Substitutions in a nanobody against UPF0145 protein DI628_01160

The target is UPF0145 protein DI628_01160, from Pseudomonadota: MLMITTNSVEGYRIRKYGPLVASEVVMGTNLFRDFFAKVRDVVGGRSGAFQEALKDARELVLQEMQEQAVAEGCNAVIGIDLDYGEISGGDKTMLLVAAQGTAVFIEPM

The starting nanobody, numbered sequentially like the target: EVQLVESGGGLVQAGESLRLSCAASGSTSGITIMGWYRQPPGKQREGVAAITHSGSTEYAESVKGRFAISKANAKNTVYLQMNSLRPEDTAVYYCKVIRNGVTYWGQGTQVTVSS

All structures and binding outcomes here come from computation, not measurement.

In the first round, the binder is changed by H53Q, S54G and Y59D, and predicted binding is severely impaired. In CDR2, H53 lies against the target's helical E59, L60 and Q63, and S54 hydrogen-bonds to target D56, while Y59 has no steady partner. The variant cannot be placed reliably. Losing the ring and hydroxyl may matter, but the effects cannot be separated.

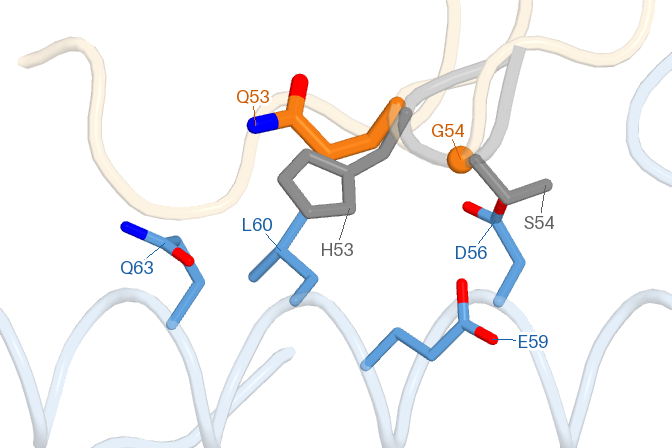
H53Q and S54G overlaid on the earlier pose near target D56, E59, L60 and Q63, with old side chains gray, new ones orange and target residues blue. The close-ups each come from a single predicted structure, whose polar contacts are dashed; the text counts only contacts that most of the models share.

With I98F in CDR3, the target is predicted to be engaged far worse than by the starting design. I98 rests against target D34 and F35. No dependable pose emerges with phenylalanine, perhaps because its rigid ring does not fit there.

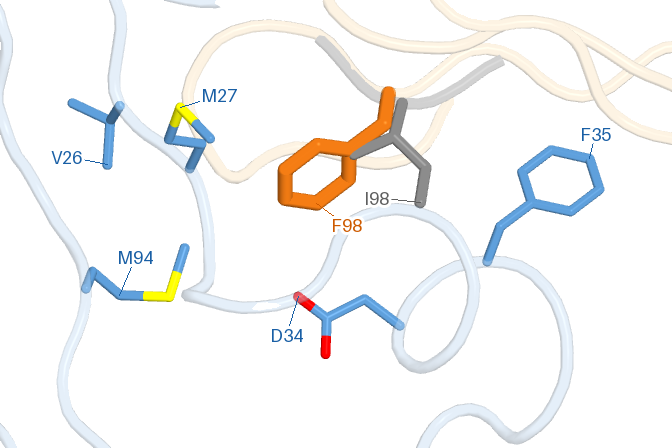
I98F beside target D34 and F35.

With A50T, S56D and K96R, the modelled complex seems far more loosely bound. Binder A50 sits among target F32, F35 and F36, binder S56 touches F32, and K96 lies along F35 and hydrogen-bonds to its backbone. The new pose is uncertain, and any of these polar replacements could disturb the aromatic patch.

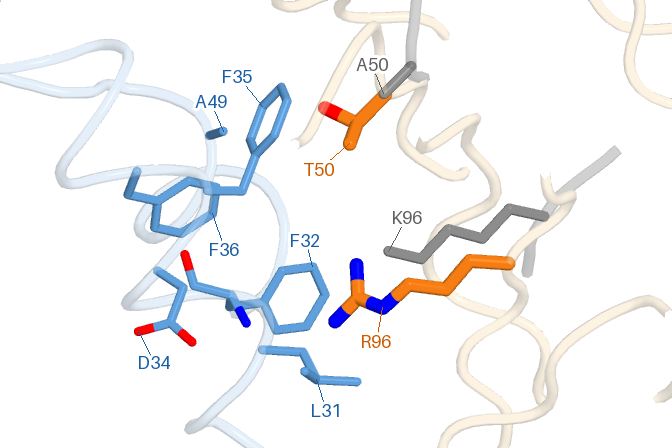
A50T and K96R near target F32, F35 and F36.

S54Y alone brings a large predicted loss of binding. Serine hydrogen-bonds to target D56 through both backbone and side chain. Tyrosine probably cannot put its hydroxyl in the same place, though there is no trustworthy pose to check.

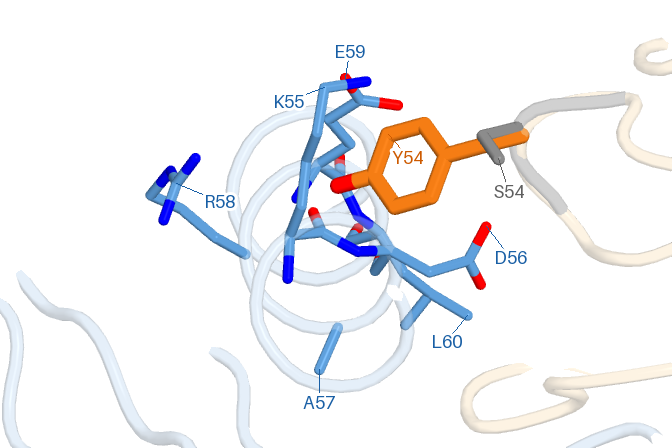
S54Y overlaid on the earlier pose near target K55, D56 and E59.

With A50D, the target is expected to be engaged much less well, and the binder's placement is unresolved. A carboxylate replaces the methyl group among target F32, F35 and F36, and burying an unpaired charge there is probably costly.

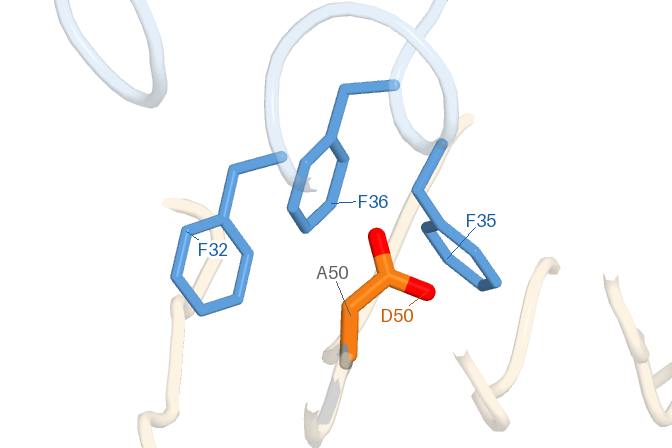
A50D overlaid on the earlier pose among target F32, F35 and F36.

With G35R in CDR1, the modelled complex seems much looser. The binder's glycine only grazes target F35, and arginine yields no credible pose. The absence of a side chain may be what leaves room for the target's ring.

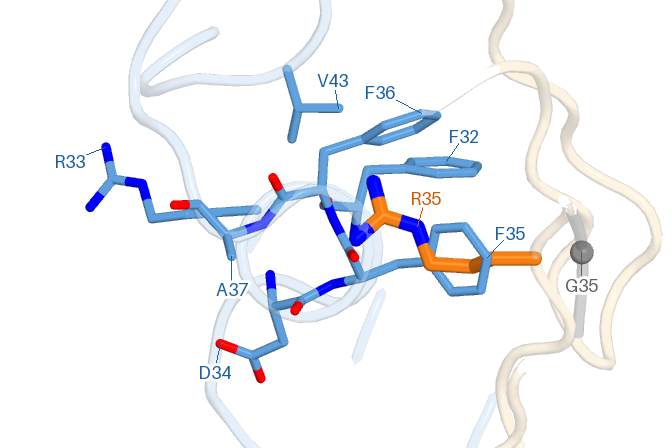
G35R overlaid on the earlier pose near target D34, F35 and F36.

The next round combines I33V, H53N and T103S, and predicted binding falls sharply. Binder I33 nestles against target L31, F32 and F35, H53 covers the helix around L60, and T103 makes no lasting contact. Shrinking those interface side chains may leave gaps, but the pose is too uncertain to say.

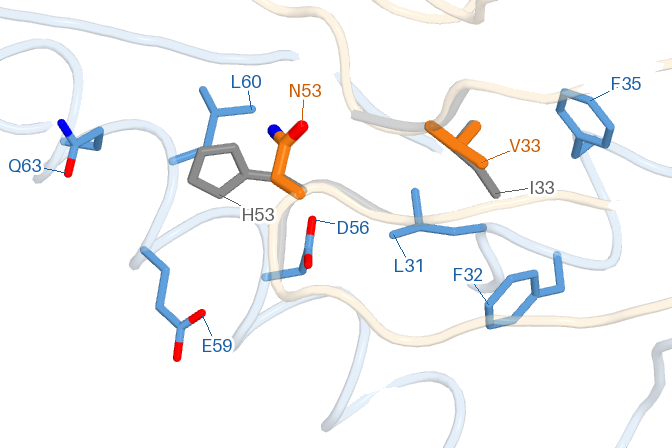
H53N and I33V overlaid on the earlier pose near target L31, F32, F35 and L60.

With G35S, predicted engagement is far poorer than the starting design's, again without a settled pose. Since even serine fares badly, the binder seems to need glycine beside target F35, whether for space or for its own backbone geometry.

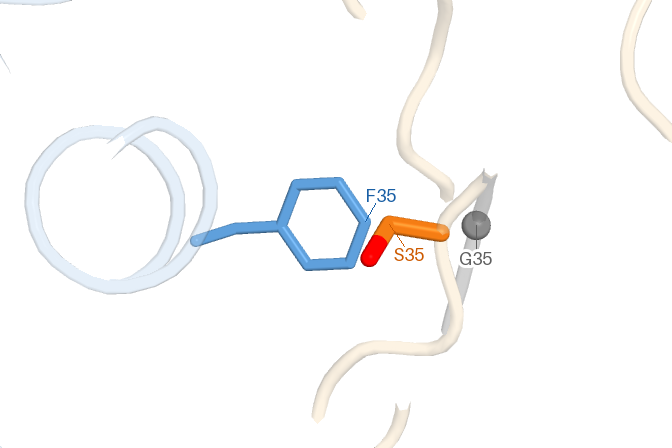
G35S overlaid on the earlier pose beside target F35.

With T57L, E58W and I98V, the complex is modelled as far more loosely bound. Binder T57 just brushes target F32, E58 lies across F32 and F36, and I98 meets D34 and F35. Tryptophan could crowd the rings, or valine fall short, but no firm pose distinguishes these possibilities.

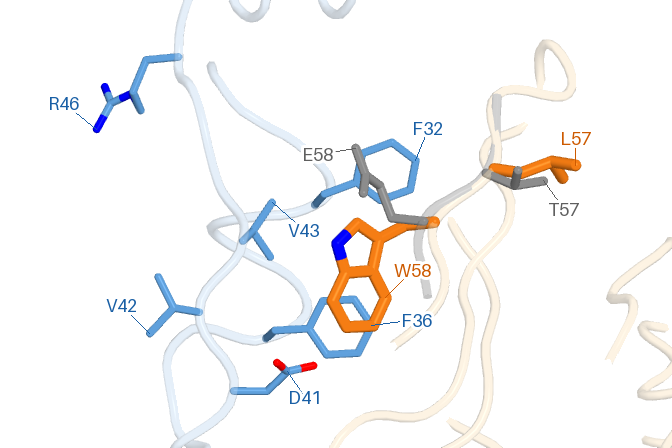
E58W and T57L near target F32 and F36.

G30R, in CDR1, greatly impairs predicted binding. The glycine's backbone hydrogen-bonds to target E64. Arginine forms salt bridges with target E24 and E64, bonds to the E24 backbone and touches V25. Elsewhere, binder T32 gains target L60 and binder S56 bonds to target E52, while Y37 loses its bond to the target's F36 backbone and H53 leaves E59. These contacts do not explain so large a drop.

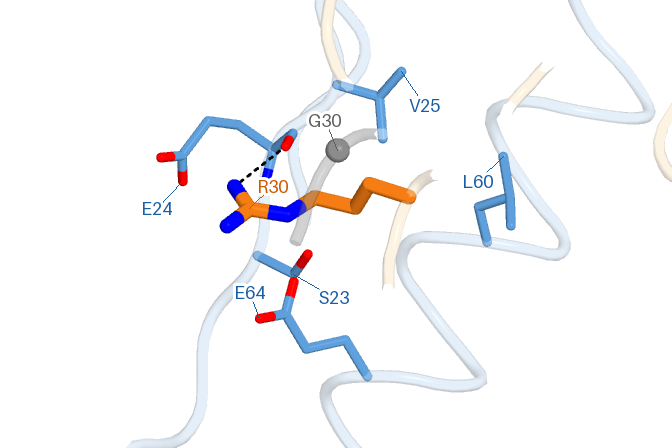
G30R beside target E24, V25 and E64.

With S29H, H53R and S54H, the target is predicted to be engaged much worse. H29 hydrogen-bonds to target E64, which serine hardly reached, but binder G30 loses its own bond there. R53 pairs with target E59 and meets D56 and L60, giving up Q63. H54 touches target E52 and keeps a side-chain bond to D56, but not the backbone one. The new polar contacts apparently fail to make up for those lost.

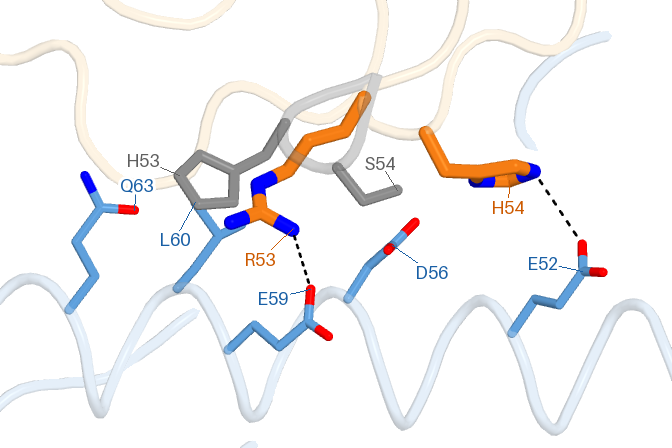
H53R and S54H near target E52, D56, E59, L60 and Q63.

With H53F, the modelled complex seems more tightly bound. Phenylalanine keeps histidine's contacts with target E59, L60 and Q63 and adds a backbone hydrogen bond to D56, although binder Y37 loses its bond to the F36 backbone. A nonpolar ring plausibly suits the leucine and the aliphatic stems of its neighbours better. The H53F variant becomes the working design.

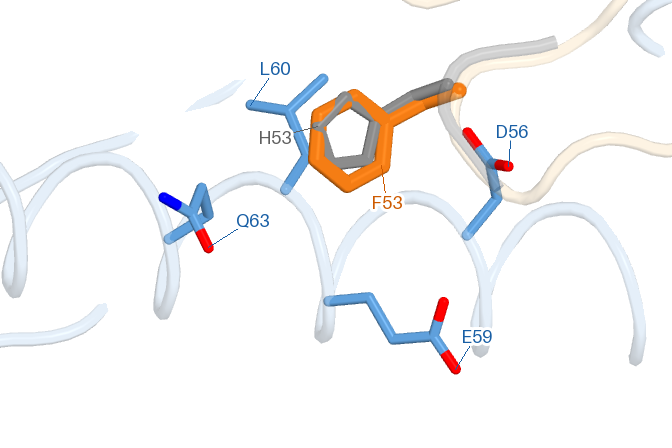
H53F beside target D56, E59, L60 and Q63.

The working design is changed by A50F, F53A and S54K, and predicted binding suffers badly. The substitutions put a ring where alanine fits among the target's phenylalanines, remove the ring over target L60, and take away the hydroxyl that bonds to D56. With no reliable pose, none can be singled out.

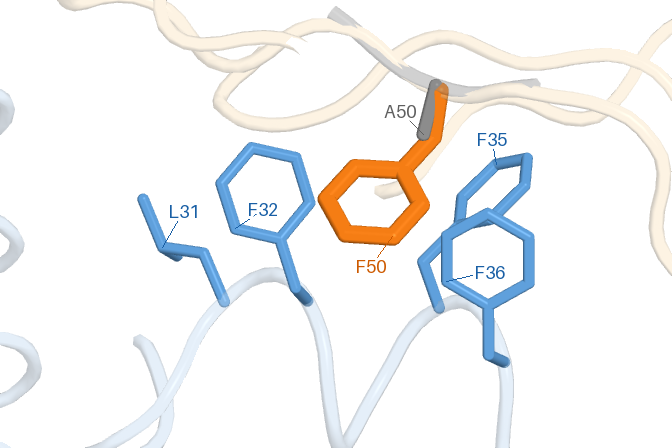
A50F overlaid on the earlier pose near target L31, F32, F35 and F36.

With T32L, S54R and G101D, predicted engagement is better than the working design's. Binder T32 touches only target M27, whereas leucine also reaches V25, L31, D56, A57 and L60, bridging strand and helices. R54 keeps the backbone bond to target D56, runs along K55 and E59, and forms a salt bridge with E52. Binder F53 trades its own bond to D56 for simple contact. In CDR3, D101 retains glycine's backbone bond to target V26, pairs with K92 and touches M94, though it lies near the like-charged D34. Added hydrophobic burial and complementary charges could both contribute, and all three substitutions are carried forward.

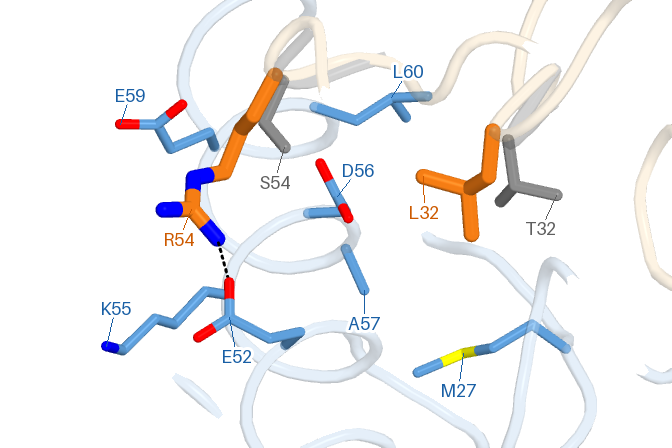
T32L and S54R near target M27, E52, K55, D56, A57 and L60.

With G30S, M34R and E58M, the complex is again predicted to be tighter. S30 preserves the backbone bond to target E64, adds a hydrogen bond to the E24 backbone and touches V25. Binder R34, like the methionine before it, scarcely meets target F35. M58 covers target F32 and F36 as glutamate did, but without a charge, which may suit the rings better. Credit cannot be divided, and all three join the working design.

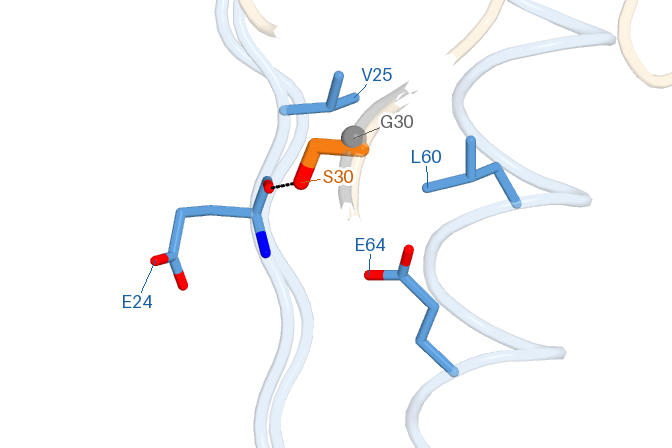
G30S beside target E24, V25 and E64.

I31R, in CDR1, causes a steep fall in predicted binding and leaves the pose undetermined. Binder I31 only skims target L60, so its contacts explain little. It may instead support the shape of its own loop.

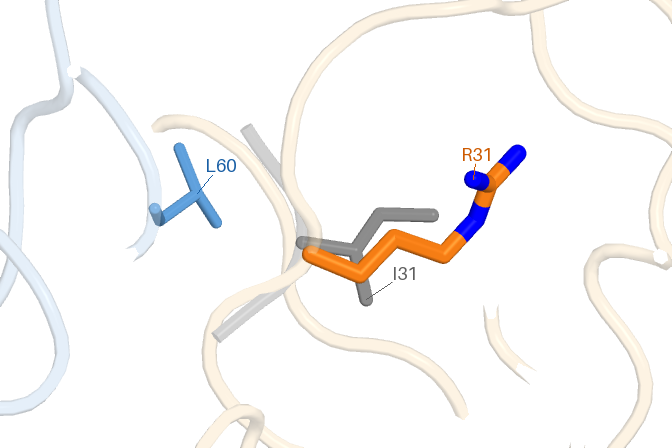
I31R overlaid on the earlier pose near target L60.

With S30G, F53N and D101G, the target is expected to be engaged far worse than by the working design. G30 gives up the bonds to target E24 and E64, N53 only grazes target D56 and L60, and G101 loses the K92 salt bridge and most contact with M94. Binder R54 gains a salt bridge to target E59 but loses a bond to the E52 backbone. Contact thins in all three loops, which probably accounts for the decline.

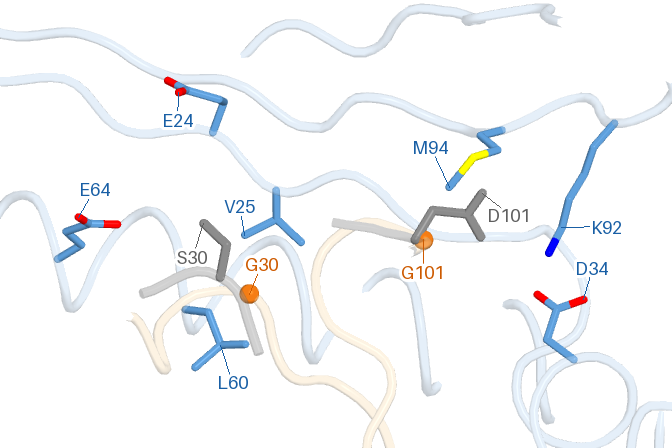
D101G and S30G near target E24, V25, E64, K92 and M94.

The best design overall carries G30S, T32L, M34R, H53F, S54R, E58M and G101D. It is predicted to bind far better than the start, with a confidently modelled interface: EVQLVESGGGLVQAGESLRLSCAASGSTSSILIRGWYRQPPGKQREGVAAITFRGSTMYAESVKGRFAISKANAKNTVYLQMNSLRPEDTAVYYCKVIRNDVTYWGQGTQVTVSS

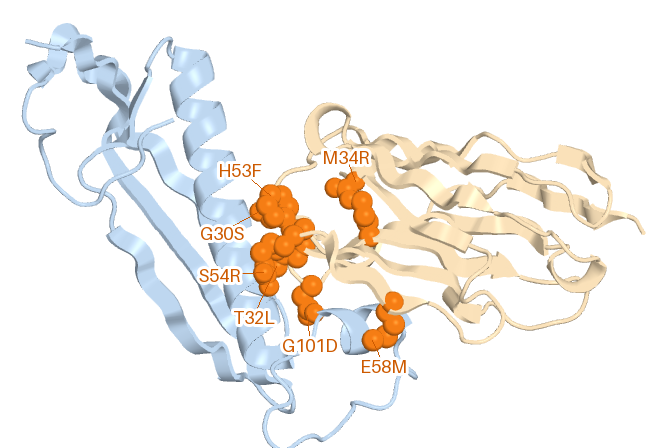
The whole final complex, with the target pale blue, the binder pale orange and side chains that differ from the start as orange spheres.

The predictions favor a close, largely nonpolar fit around the target's F32, F35 and F36. On the binder, that means small A50, side-chain-free G35, and aliphatic I33, M58 and I98, with Y37 and K96 hydrogen-bonding to the target's backbone there. They also favor phenylalanine at binder position 53 over target L60, the only gain traced to a single substitution.

Other preferences come from substitutions made together. On the binder these are leucine at 32 between target M27 and L60, serine at 30 by target E24 and E64, arginine at 54 reaching target E52 and D56, and aspartate at 101 facing target K92.

The models argue against charge at binder position 50, a side chain at 35, a ring at 98, tyrosine at 54, and arginine at 30 or 31. Although the target offers many acidic residues, adding a salt bridge is not by itself enough to improve predicted binding.